Client: The target is a MoaD/ThiS family protein from the TACK group: MPRVRFRFYLTAREVIGSKEVEVEPPGPTLGEALAALRERLGEKSRVVFDGDGSLKAHYTLIMDGEVIRLPRGLSREIPDGAVIDVLPPVGGG

The starting nanobody, numbered sequentially along its chain, is: QLQLVESGGGLVQAGGSMRLSCAASRNVDDLYVGWHRQAPGKQRELVAKIIQGYTDAADSVKGRFTISRDNTKNTVYLQMNSLKVEDTAVYYCAAFDDQGRQMYWGQGTQVTVSS

Predicted starting complex, target first:
Amino acid sequence: MPRVRFRFYLTAREVIGSKEVEVEPPGPTLGEALAALRERLGEKSRVVFDGDGSLKAHYTLIMDGEVIRLPRGLSREIPDGAVIDVLPPVGGG
Amino acid sequence: QLQLVESGGGLVQAGGSMRLSCAASRNVDDLYVGWHRQAPGKQRELVAKIIQGYTDAADSVKGRFTISRDNTKNTVYLQMNSLKVEDTAVYYCAAFDDQGRQMYWGQGTQVTVSS
């Protein structure tokens, strides 16, 4: 089971109260890691997840310099120790 | 549109140092910016990244390479120290632009480390 670290920025970091949240999902996929993250965040998950449990569409996931597109990327296997950046929209102003 | 132009590559002896520059066509303060490299016959790999002042580097270069940013010049740097022959590659700058919601890449600059 991989240990996966999600990193947060701006408002998400403030609401979550940490720059990073580590999860250990029961299986190897990104979808499993995101579900573990949502559970770990509890009520705070609403800052990055919609009510249906999906990641809010304006966030971008980047791992090792690669953009992971959803929903297609949910089946992507994530290596142990991975760091995934949860990027909010920036540069608009 | 975000345009990126790398410079600073060239030939250097093992043990030497070199600084690469990535000039952006607009402000990249808060954007994800990464340096990648591709050696002959290998897949392109992330070398270092900077996001809003947070930096990280691949294990293979950690302690030797440092990414930094000068927001007044719209430029991201890769300082490479203690260079090894294994560091020989084409180095690419990449940035994620939220407007286009895609990664933009520079043309690459060749770094050759001779023994």

Consultant: All structures and binding effects here are computed predictions, not experimental measurements.

Client: Would swapping the starting design for the R101Q mutant improve our binder?

Consultant: Yes, a predicted improvement, so this becomes the working design. In CDR3, R101 hydrogen-bonds to target T60 and, through its backbone, to target R69. Glutamine keeps only the backbone bond. Removing a positive charge near R69 may outweigh the lost bond.

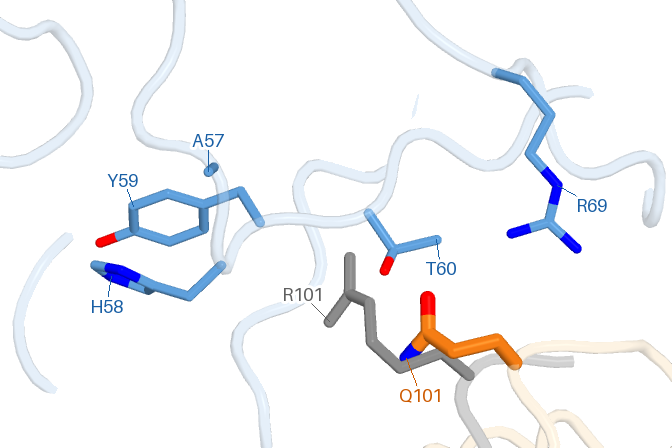
R101Q near target T60 and R69, with the old side chain gray, the new one orange and target residues blue. In every panel, a dashed line is a polar contact in that particular model; the text follows the consensus of the predictions, so the two can differ.

Client: With Y32R and I51L together, would the binder hold on more firmly?

Consultant: No, far less firmly in the predictions, so both are dropped. Y32 in CDR1 rests against target I62 and L87, and I51 in CDR2 against target Y9 and L87. The mutant has no reliable bound arrangement, and this pairing cannot separate the two effects.

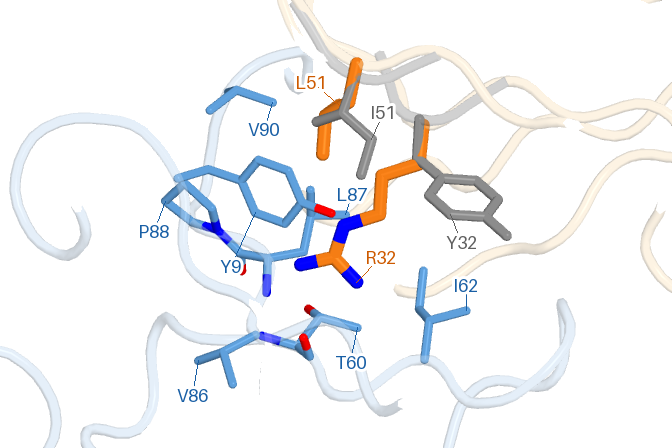
Y32R and I51L laid onto the earlier design's pose, near target Y9, I62 and L87.

Client: Is the D97E mutant going to bind worse?

Consultant: No, it is predicted to bind about equally, and D97 stays. This CDR3 aspartate only grazes target G92, and glutamate finds no lasting partner. Binder D30 also loses contact with target V90, at no evident cost.

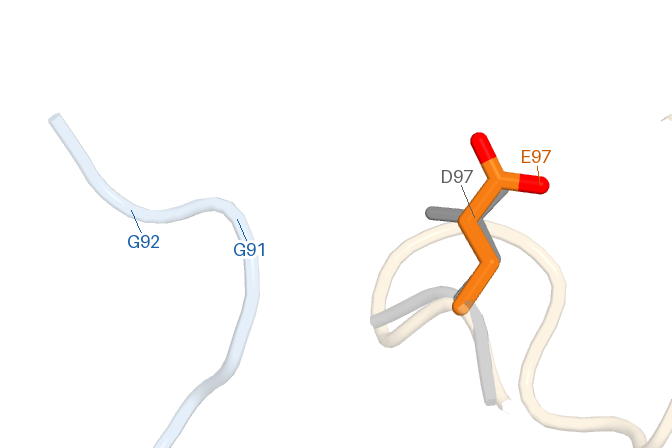
D97E with target G91 and G92.

Client: What happens to predicted affinity with R26G?

Consultant: Predicted affinity holds steady, and the working design keeps R26. Neither residue at this CDR1 position consistently touches the target, which probably explains why removing the side chain matters so little.

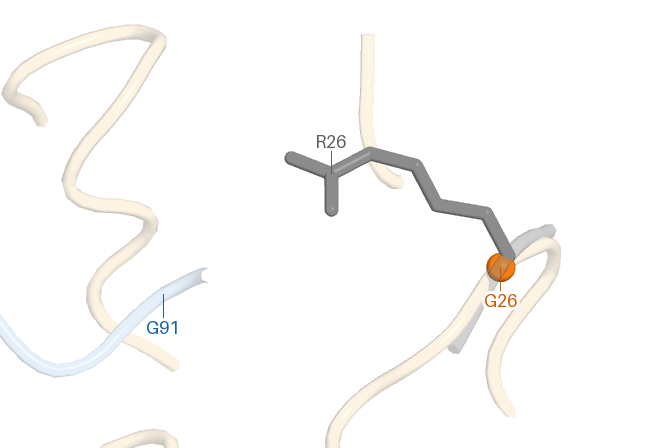
R26G with target G91.

Client: Would switching to M103H improve on the working design?

Consultant: No, a large predicted setback. M103 in CDR3 lies against target I62 and G65, whereas the histidine mutant cannot be placed with confidence. A rigid, polar ring may fit poorly where flexible, nonpolar methionine settles in.

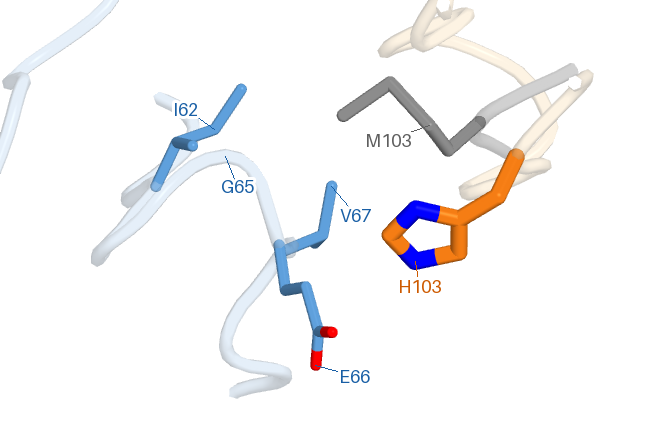
M103H beside target I62, G65 and V67.

Client: Would D56F give a firmer hold?

Consultant: No, the modelled hold is less firm. D56 in CDR2 forms a salt bridge with target R7. Phenylalanine leans on that arginine but cannot pair with its charge, the likely cost. Meanwhile, binder F96 gains contact with target V90 as binder D30 loses it.

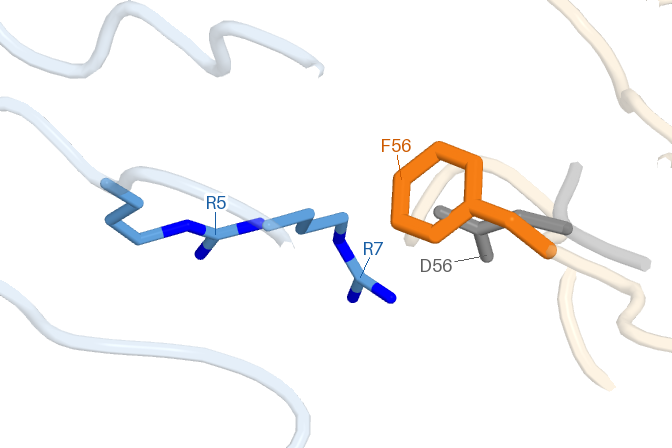
D56F beside target R5 and R7.

Client: Is Y32R alone going to bind worse?

Consultant: Yes, far worse by prediction. Tyrosine covers target I62 and L87, and with arginine no dependable pose emerges, perhaps because a charge is unwelcome on that greasy patch. Y32R is thus enough to account for the earlier double mutant, leaving the effect of I51L unknown.

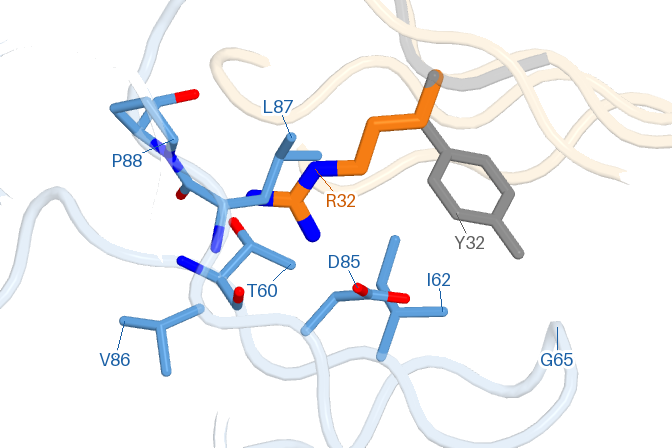
Y32R laid onto the earlier design's pose, near target I62, D85 and L87.

Client: Describe how predicted affinity responds to Y54P.

Consultant: Predicted affinity falls. Y54 in CDR2 lies against target Y9 and R13, while proline merely brushes R13. Losing the ring's broad surface probably hurts, and proline may also constrain the loop. New contacts from binder H36 to target G65 and binder I51 to target D85 do not compensate.

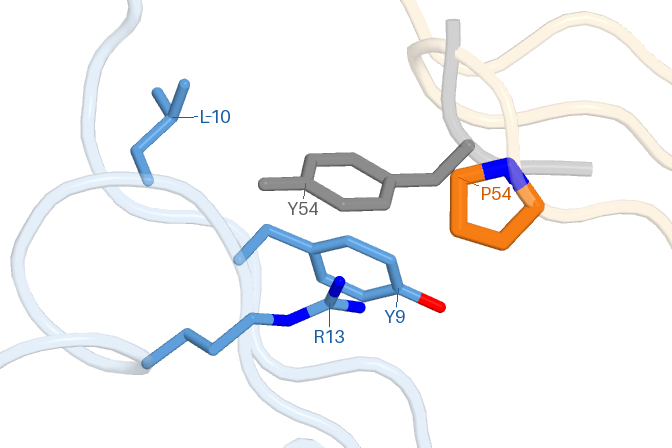
Y54P beside target Y9, L10 and R13.

Client: Would adopting Y32I with D98F improve our binder?

Consultant: No, the prediction is a large setback. Beforehand, Y32 sits on target I62 and L87, and D98 in CDR3 skims target T60, P89 and V90. Afterward, the binder's placement is uncertain. Isoleucine may be too small to replace the ring, but neither change is isolated. The working design still carries only R101Q.

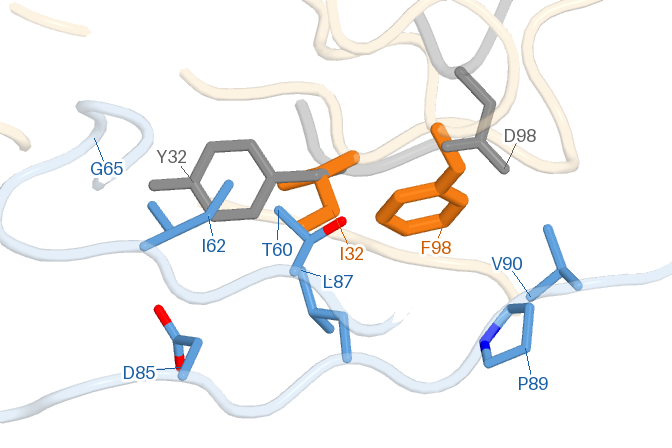
Y32I and D98F near target I62, L87 and V90.

Client: With Q52V, would the binder grip more firmly?

Consultant: No, its expected grip is about the same, so Q52 stays. This CDR2 glutamine touches target L10 and V90. Valine keeps only L10, and binder D30 also leaves V90, suggesting that these particular V90 contacts contribute little.

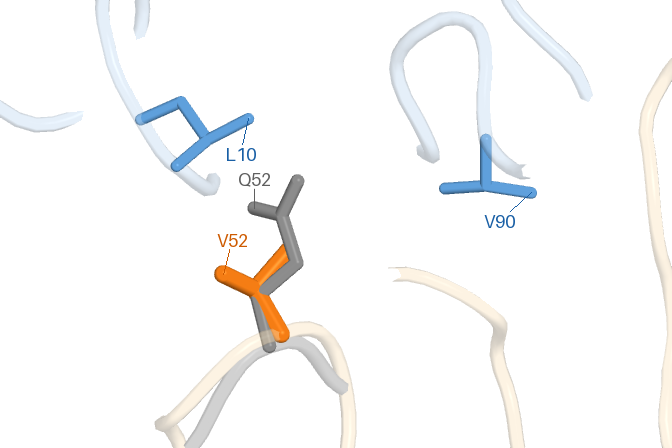
Q52V beside target L10 and V90.

Client: Is the I51R mutant going to bind worse?

Consultant: Yes, predicted binding is far worse. Isoleucine nestles against target Y9 and L87, while the arginine mutant finds no convincing position. Burying a charge against those largely nonpolar side chains is probably costly.

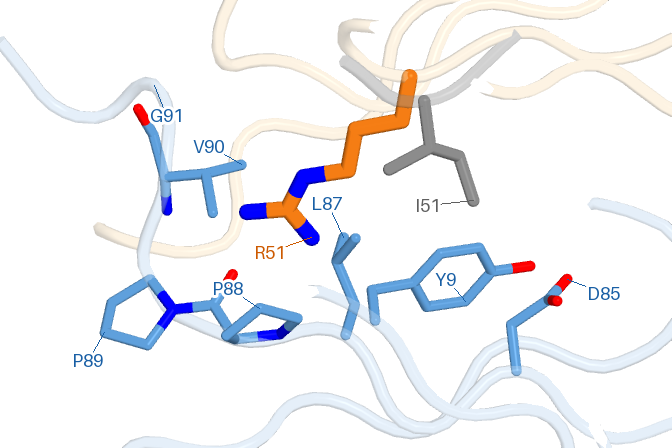
I51R laid onto the earlier design's pose, near target Y9, D85 and L87.

Client: What does F96W do to predicted affinity?

Consultant: Predicted affinity is about level, so F96 remains. This CDR3 ring contacts target T60, I62, V67 and L87. Tryptophan adds target R69, but binder M103 loses target I62 and G65, and binder D30 loses target V90. The bigger ring seems to trade some contacts for others.

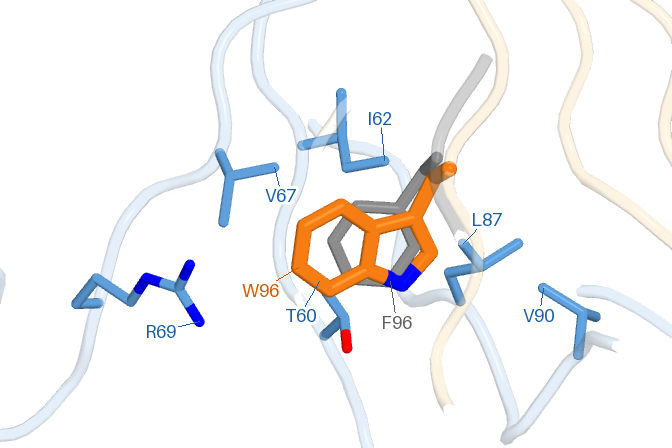
F96W among target T60, I62, V67, R69 and L87.

Client: Would replacing the working design with the I51F mutant be an improvement?

Consultant: Yes, a large predicted improvement, and it is carried forward. Phenylalanine keeps isoleucine's contacts with target Y9 and L87 and also reaches P88 and V90, apparently filling this nonpolar surface more completely. Binder Y32 now touches and hydrogen-bonds to target D85, and binder K49 hydrogen-bonds to target Y9, although binder M103 loses target I62.

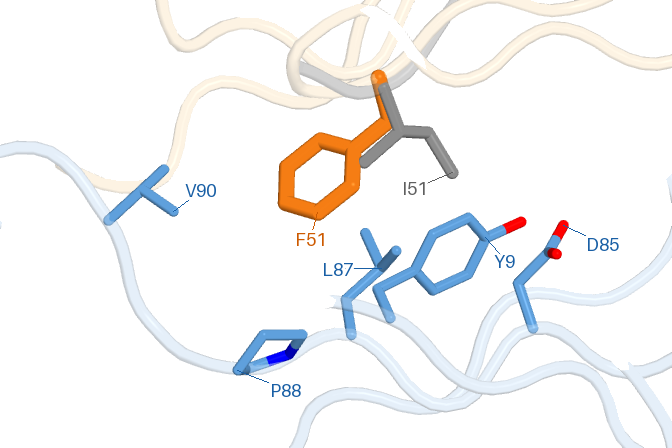
I51F among target Y9, L87, P88 and V90.

Client: Would A57Y together with D98F make the hold firmer?

Consultant: Yes, the computed hold is firmer, and both join the working design. Position 57 in CDR2 makes no stable target contact as either residue. D98 only grazes target P89 and V90, whereas F98 settles against L87 and V90. That added nonpolar packing is a plausible explanation, but without single mutants neither change can take the credit.

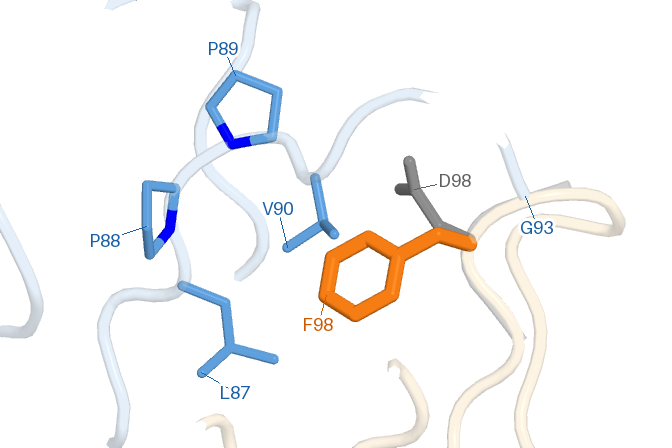
D98F beside target L87, P89 and V90.

Client: Is D56Y going to bind worse?

Consultant: Yes, far worse in the predictions. D56 now lies against target R7 and forms salt bridges with both R7 and K19. Tyrosine touches target R7 and V83 but makes neither bridge. Binder K49 trades its bond to target Y9 for a salt bridge with target D85, close to R7's like charge. Binder Y54 loses its bond to target L10, and binder D30 its contact with target V90. As with D56F, a ring seems a poor substitute for the negative charge.

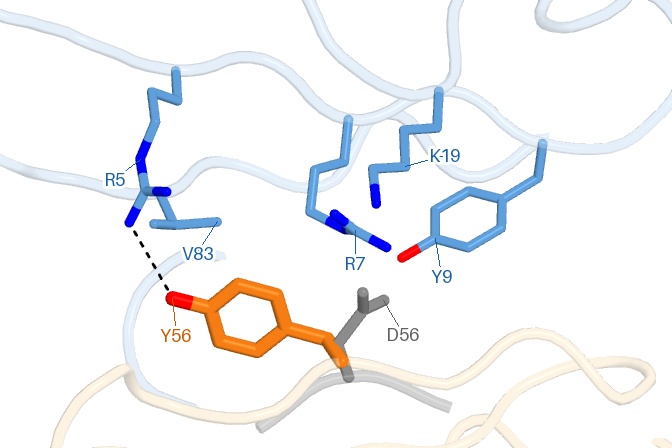
D56Y near target R7, K19 and V83.

Client: Describe the effect of Y54L on predicted affinity.

Consultant: Predicted affinity falls sharply. Y54 contacts target Y9, L10 and R13 and hydrogen-bonds to the L10 backbone. Leucine retains Y9 and R13 but loses L10 entirely. Binder K49 again pairs with target D85 near the positive R7. Together with Y54P, this suggests the site favors tyrosine's combination of broad packing and hydrogen bonding.

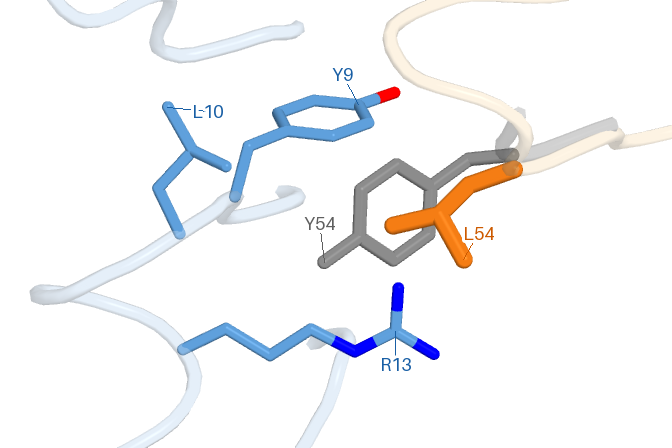
Y54L beside target Y9, L10 and R13.

Client: Would moving to F51T improve the working design?

Consultant: No, a large predicted setback. F51 spans target Y9, L87, P88 and V90, while small, polar threonine reaches only Y9, probably leaving the patch poorly covered. Binder K49 shows the same charge pairing as in Y54L, binder M103 regains target I62, and binder D30 loses target V90.

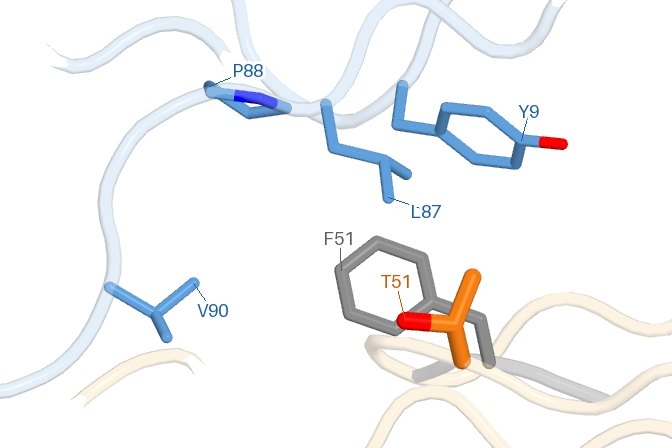
F51T among target Y9, L87, P88 and V90.

Client: Which design comes out best overall?

Consultant: The one carrying I51F, A57Y, D98F and R101Q. It is predicted to bind far better than the start, with a confidently modelled interface. Its sequence is: QLQLVESGGGLVQAGGSMRLSCAASRNVDDLYVGWHRQAPGKQRELVAKIFQGYTDYADSVKGRFTISRDNTKNTVYLQMNSLKVEDTAVYYCAAFDFQGQQMYWGQGTQVTVSS

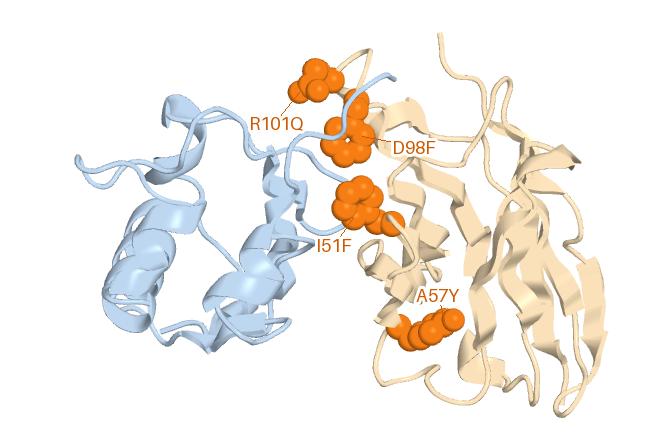
The whole final complex, with the target pale blue, the binder pale orange and side chains that differ from the start as orange spheres.

Client: What does this target want from a binder?

Consultant: The predictions favor aromatic coverage of the target's Y9, I62, L87, P88 and V90. Binder F51 has the clearest support, alongside Y32, which also hydrogen-bonds to target D85. Binder F96 and M103 extend the packing toward target V67, with nothing gained from a larger ring at 96. F98 adds coverage, though its benefit is seen only together with A57Y.

Around that core, they favor specific polar partners: aspartate at binder 56 for target R7 and K19, tyrosine at 54 for the target's L10 backbone, and neutral glutamine over arginine at 101, beside target R69. The changes at binder 26, 52 and 97 make little predicted difference. In the binder, the predictions argue against arginine at 32 or 51, threonine at 51, histidine at 103, proline or leucine at 54, and an aromatic ring in place of the charge at 56.